Interviewer: The target is the FAD assembly factor SdhE from Hyphomicrobium: MSDELEVRRRRALWRAGHRGTKELDILVGRFADARLAGMSLDDLEGFERFLKATEPEIQHWLLGPEGGAAGTEFADVVDEIRRFHGLA

The starting design is a 94-residue minibinder: MSRKWARVQMRVHELLFENLQVDAKNPKGDPKNLARAKRAYRKAKKNFKKAEKIYKKGKKAKSAKKANRYFRKVLKYWRKFLKHFRRFNYLDSQ

Here is the predicted structure of the unmutated complex.
């Protein structure tokens, strides 16, 4: 139902903005602010799984020397976040 | 250190500095921490600006070896920026 989907989006938005460090709050949270409303259900489900990754993993993927999450299910979402911020 | 890597790092630090500037204009912490938070902001800004100047020299370097030397120097100032950036955010969260 659309109300249940809206609850999921609001929950994902909150989780994206509360990562525990300011840098990740900015990188993940601002992306979510801009893109969550436009995600399909499949994209939202992938994003929800991404939000469950550990902070060191997310930091490595977004900020690490090589950048990206190649070889994981998160490769596309990480590339999107990096492109959104001009990191790619 | 490659030019690609340095560009990514500089962009990330720019995003953090832009956020810091916004928060410093409208502090949200306990007023008793304001003087310390302002000092942390000034130190963060000083180090960010030093890193920015050195990064620009690395961008303009004619050889990859010379560029890499500059980018290694920038790391020191990015580290100092992050120290004071995190200090400001801690004080502003109290």
């Amino acid at each position: 139902m659309s109300d249940e989907l809206e609850v999921r989006r609001r929950r994902a938005l909150w989780r994206a903005g509360h990562r525990g460090t300011k840098e990740l709050d900015i990188l993940v949270g601002r992306f979510a602010d801009a893109r969550l409303a436009g995600m399909s259900l499949d994209d939202l489900e992938g994003f929800e799984r991404f939000l469950k990754a550990t902070e060191p993993e997310i930091q490595h993927w977004l900020l690490g020397p090589e950048g990206g999450a190649a070889g994981t299910e998160f490769a596309d979402v990480v590339d999107e976040i990096r492109r959104f911020h001009g990191l790619a | 250190m490659s030019r690609k890597w340095a560009r990514v790092q500089m962009r990330v630090h720019e995003l953090l500095f832009e956020n810091l500037q916004v928060d410093a204009k409208n502090p949200k912490g306990d007023p008793k921490n304001l003087a310390r938070a302002k000092r942390a902001y000034r130190k963060a800004k000083k180090n960010f600006k030093k890193a920015e100047k050195i990064y620009k020299k690395g961008k303009k370097a004619k050889s990859a070896k010379k560029a890499n030397r500059y980018f290694r120097k920038v790391l020191k100032y990015w580290r100092k920026f992050l120290k004071h950036f995190r200090r400001f955010n801690y004080l502003d969260s109290q």

Where do they meet?

Designer: The site includes the target's helical residues K22, E23, I26, L27, R30, L63, R82 and H85, and loop residues G64, P65 and G86 to A88. The binder faces it with helices 1 and 3. All structures and outcomes here are computed predictions, untested by experiment.

Interviewer: Take the binder swap N19->H, in helix 1, where the asparagine rests against target I26.

Designer: It is expected to reduce affinity. The mutant has no reliable placement on the target, perhaps because a rigid ring fits poorly here.

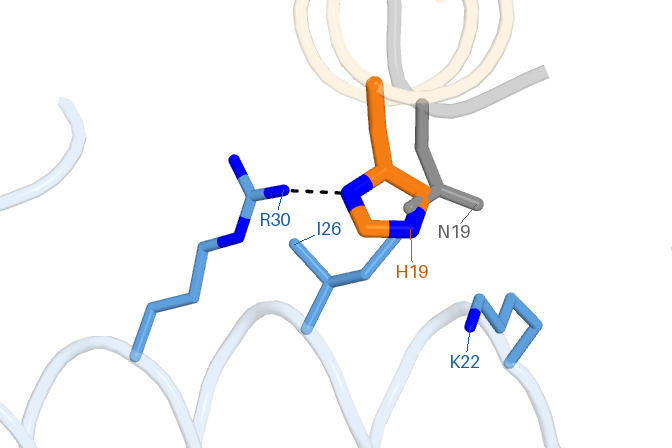
N19->H near target K22, I26 and R30, with the old side chain gray, the new one orange and target residues blue. Here and below, any dashes link polar atoms that lie close in one sampled model; the description keeps to bonds found in a majority of the models.

Interviewer: What about F85->L, in helix 3? The ring lies against target K22.

Designer: Affinity is expected to stay about level, so we keep the starting design. Leucine makes no lasting contact, while binder N19 gains a hydrogen bond to target R30. The ring seems dispensable in this setting.

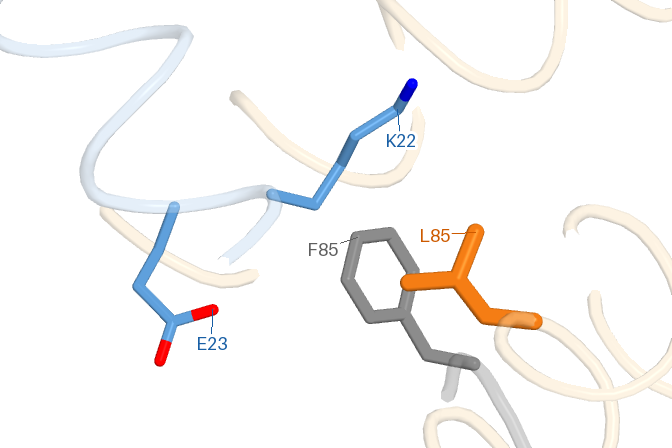
F85->L beside target K22 and E23.

Interviewer: And L16->Y, in helix 1, where leucine touches target E23?

Designer: That is expected to enhance affinity greatly, and it becomes the running best. Tyrosine reaches both E23 and I26 on the target, and binder F85 now touches E23 too. The broad ring probably covers more nonpolar surface, while its hydroxyl tolerates polar surroundings.

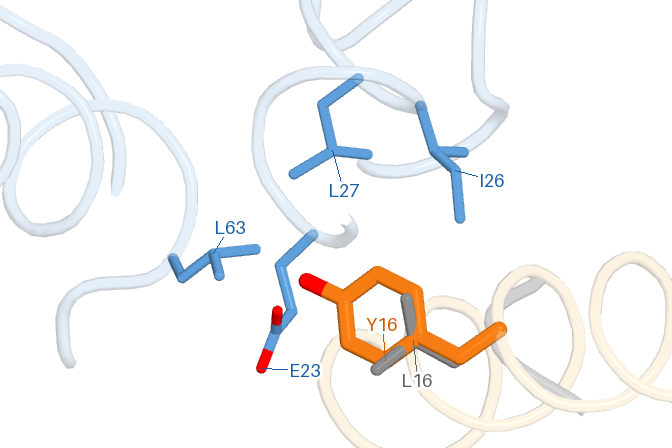
L16->Y with target E23, I26, L27 and L63.

Interviewer: R11->M changes a helix 1 arginine that hydrogen-bonds to the backbone of target H85 and leans on L87.

Designer: Expect it to hurt badly. No dependable binding arrangement emerges. Methionine is long and flexible but cannot donate that hydrogen bond, which may anchor the helix.

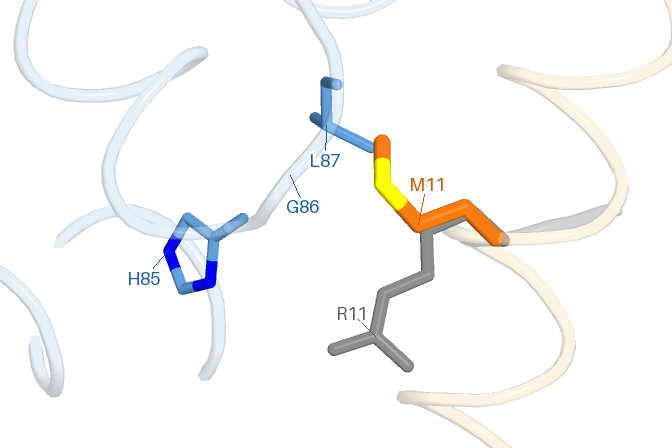
R11->M, overlaid on the earlier design's pose, with target H85, G86 and L87.

Interviewer: How about N19->L/N89->K? N19 touches target I26, and N89, in helix 3, touches target K22.

Designer: The pair is expected to reduce affinity sharply, and its position on the target is uncertain. Leucine removes a polar group, and lysine could repel target K22, but the effects can't be separated.

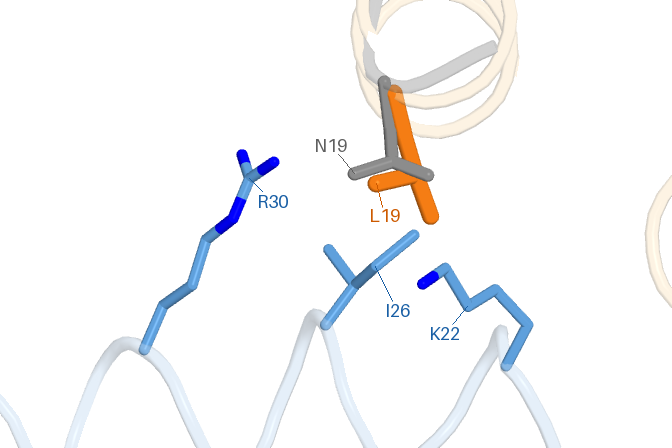
N19->L, overlaid on the earlier design's pose, with target K22, I26 and R30.

Interviewer: R86, in helix 3, forms a salt bridge with target E23. What does R86->Y do?

Designer: A large loss of affinity is expected. Tyrosine touches E23 and hydrogen-bonds to it, but the charge pairing goes, as does binder F85's contact with E23. A neutral donor seems a poor substitute.

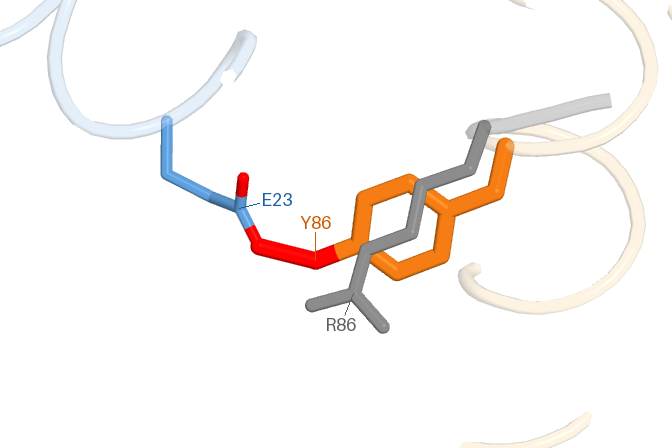
R86->Y beside target E23.

Interviewer: And V8->H, where the helix 1 valine sits against target L87?

Designer: It is expected to hurt considerably. Histidine keeps that contact and adds a hydrogen bond to L87's backbone, so the contacts don't explain the loss. A compact nonpolar group may simply suit this spot.

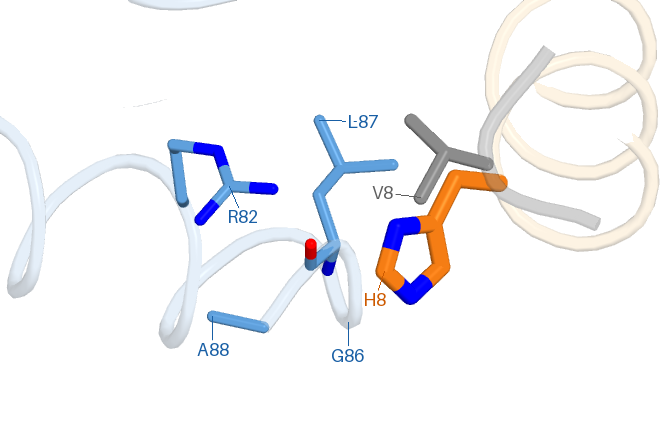
V8->H with target R82, G86, L87 and A88.

Interviewer: Consider N19->S, again replacing the asparagine against target I26.

Designer: This is expected to help, and it joins Y16 in the running best. Serine still touches I26. The smaller polar group may fit more easily, though no new contact accounts for the gain.

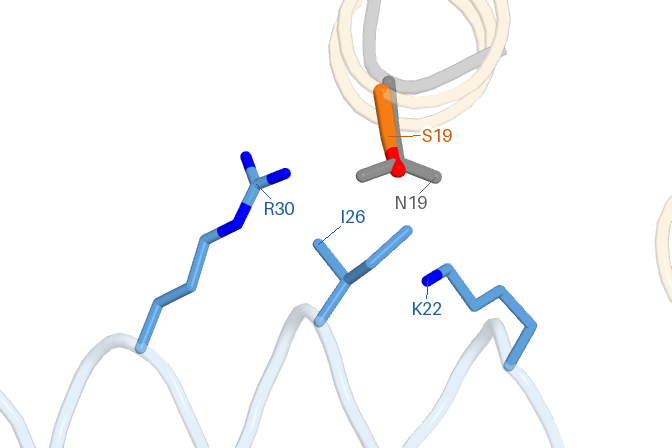
N19->S near target K22, I26 and R30.

Interviewer: What happens with Y16->L, given that tyrosine spans target E23 and I26?

Designer: Expected affinity falls steeply. Leucine reaches only E23, and binder R86 no longer packs against that residue, although W5 gains a hydrogen bond to target P65's backbone. That supports a role for the ring's wider reach.

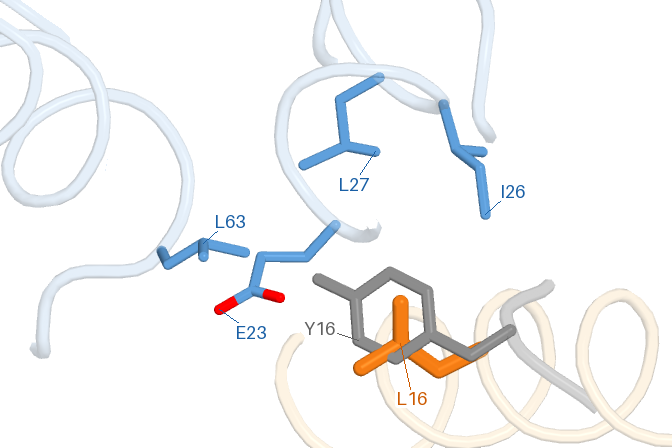
Y16->L with target E23, I26, L27 and L63.

Interviewer: In helix 3, L82 grazes target E23, while R86 lies along it and forms the salt bridge. What of L82->F/R86->F?

Designer: Together they are expected to hurt severely, and no trustworthy pose is found. Losing the charge is a plausible cause, as with tyrosine at 86, but added bulk at 82 could contribute.

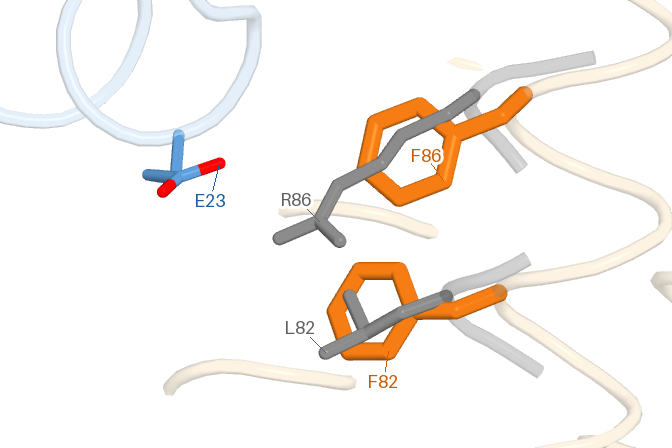
L82->F/R86->F beside target E23.

Interviewer: P27->Y alters a binder loop residue with no lasting target contact.

Designer: No real change in affinity is expected, so proline stays. Tyrosine doesn't engage the target either, which probably explains it. Binder S19 gains a hydrogen bond to target R30, without evident benefit.

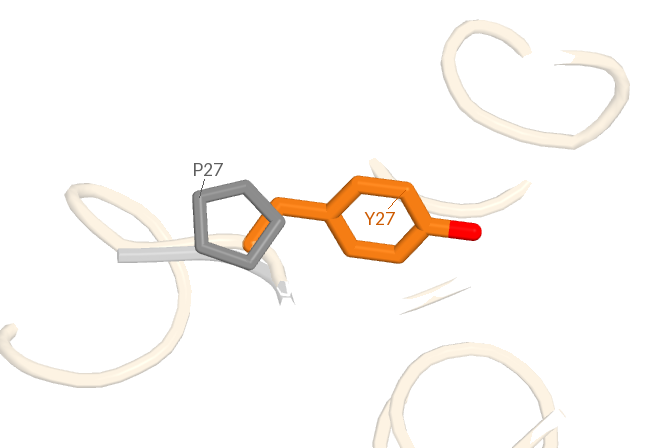
P27->Y, with no target residue close enough to draw.

Interviewer: And S19->Q, where serine meets target I26?

Designer: It is expected neither to help nor to hurt, and serine remains. Glutamine keeps the I26 contact and hydrogen-bonds to target R30. Small size can't be the whole story at 19, then; a longer polar chain seems acceptable if flexible.

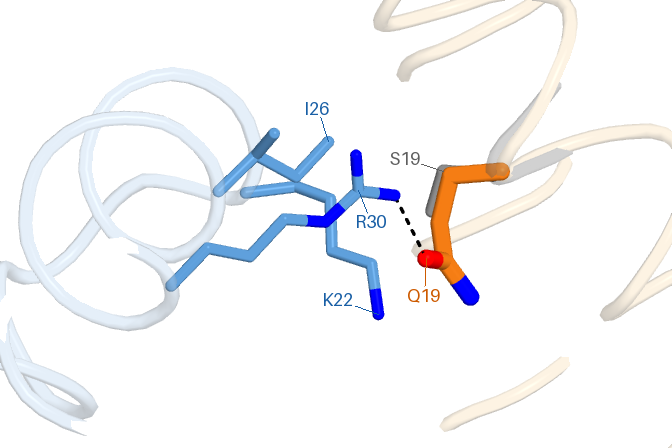
S19->Q near target K22, I26 and R30.

Interviewer: L15, in helix 1, rests on target H85. How does L15->D fare?

Designer: It is expected to reduce affinity heavily, leaving the binder without a convincing placement. Aspartate likely gives up nonpolar packing and puts a charge where shedding water is costly.

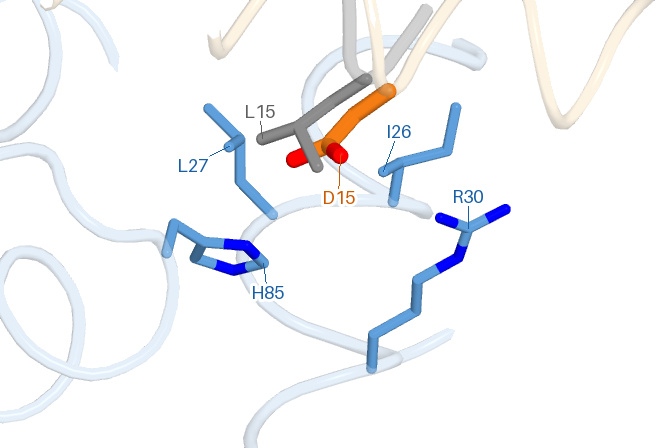
L15->D with target I26, L27, R30 and H85.

Interviewer: What about F85->L in the current running best, where the ring touches target K22 and E23?

Designer: Here it is expected to hurt a great deal. Leucine holds E23 but loses K22. The same swap was neutral before Y16 and S19 arrived, so the ring's value apparently depends on the surrounding interface.

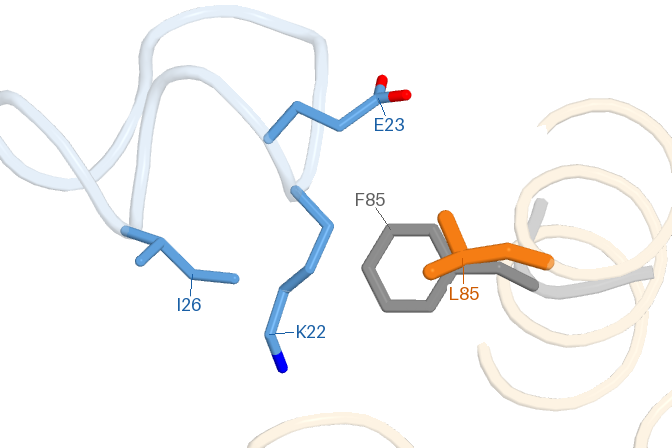
F85->L with target K22, E23 and I26.

Interviewer: Take Q9->M/V74->A. Q9, in helix 1, now only brushes target L63, and V74, in helix 3, makes no persistent target contact.

Designer: The pair is expected to enhance affinity, and both enter the running best. Methionine settles against L63, and binder W5 hydrogen-bonds to that residue's backbone. Binder V12 trades target L87 for L27, and A74 stays off the interface. Better nonpolar packing is a plausible reason, but neither swap appears alone.

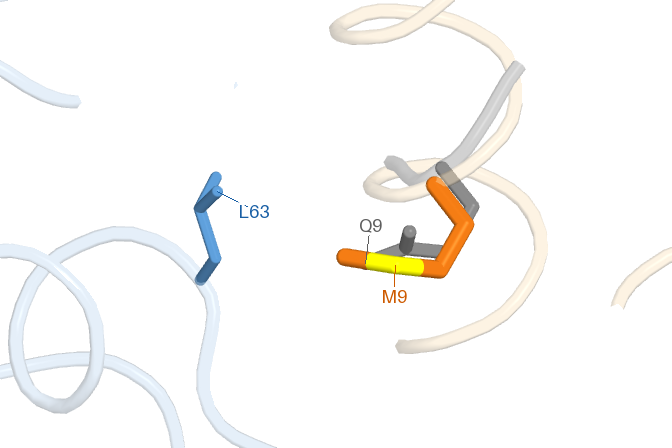
Q9->M beside target L63.

Interviewer: And V8->W/R11->T? Both old residues touch target L87, and R11 hydrogen-bonds to target H85's backbone.

Designer: That mutant is expected to reduce affinity. Tryptophan lies against target R82 and H85 and hydrogen-bonds to L62's backbone, while threonine just skims target H85 and G86. Binder S2 and W5 pick up target E66. W5 shifts its backbone hydrogen bond from target L63 to G64, and binder R7 loses its bond to target G86. The new contacts apparently don't repay the lost ones, though neither swap can be singled out.

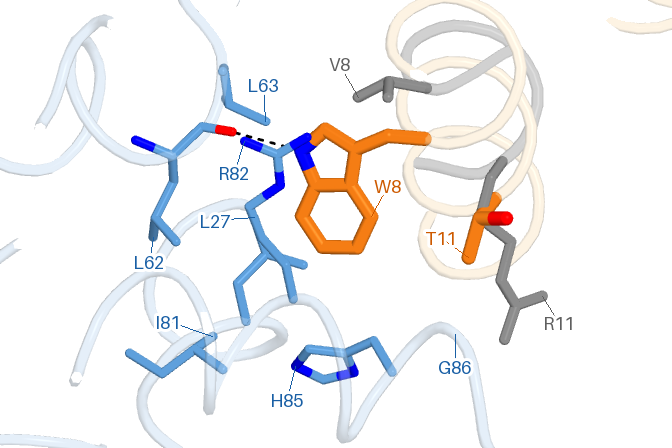
V8->W/R11->T with target L27, L62, L63, I81, R82, H85 and G86.

Interviewer: Which design comes out best overall?

Designer: The one carrying Q9->M/L16->Y/N19->S/V74->A: MSRKWARVMMRVHELYFESLQVDAKNPKGDPKNLARAKRAYRKAKKNFKKAEKIYKKGKKAKSAKKANRYFRKALKYWRKFLKHFRRFNYLDSQ

It is expected to enhance affinity greatly over the start, and its interface is predicted with confidence.

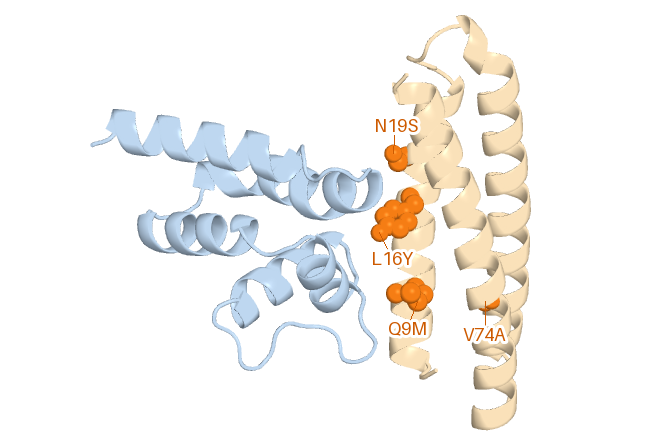
The final complex, with the target pale blue, the binder pale orange and side chains that differ from the start as orange spheres.

Interviewer: So what does this target want from a binder?

Designer: The predictions favor nonpolar packing along helix 1: compact V8 against target L87, M9 and V12 around target L63, and L15 on target H85. They favor tyrosine at 16, spanning target E23 and I26, and serine or glutamine at 19. Binder W5, R7 and R11 donate hydrogen bonds to the target backbone at L63, G86 and H85, respectively.

Around target K22 and E23, they favor binder F85's ring and complementary charges, with binder R86 pairing with E23 and binder D23 with K22. They argue against neutral replacements for R11 or R86, aspartate at 15, histidine at 8 or 19, and leucine at 16 or, in the improved interface, at 85. An extra hydrogen bond alone is no assurance of better predicted affinity.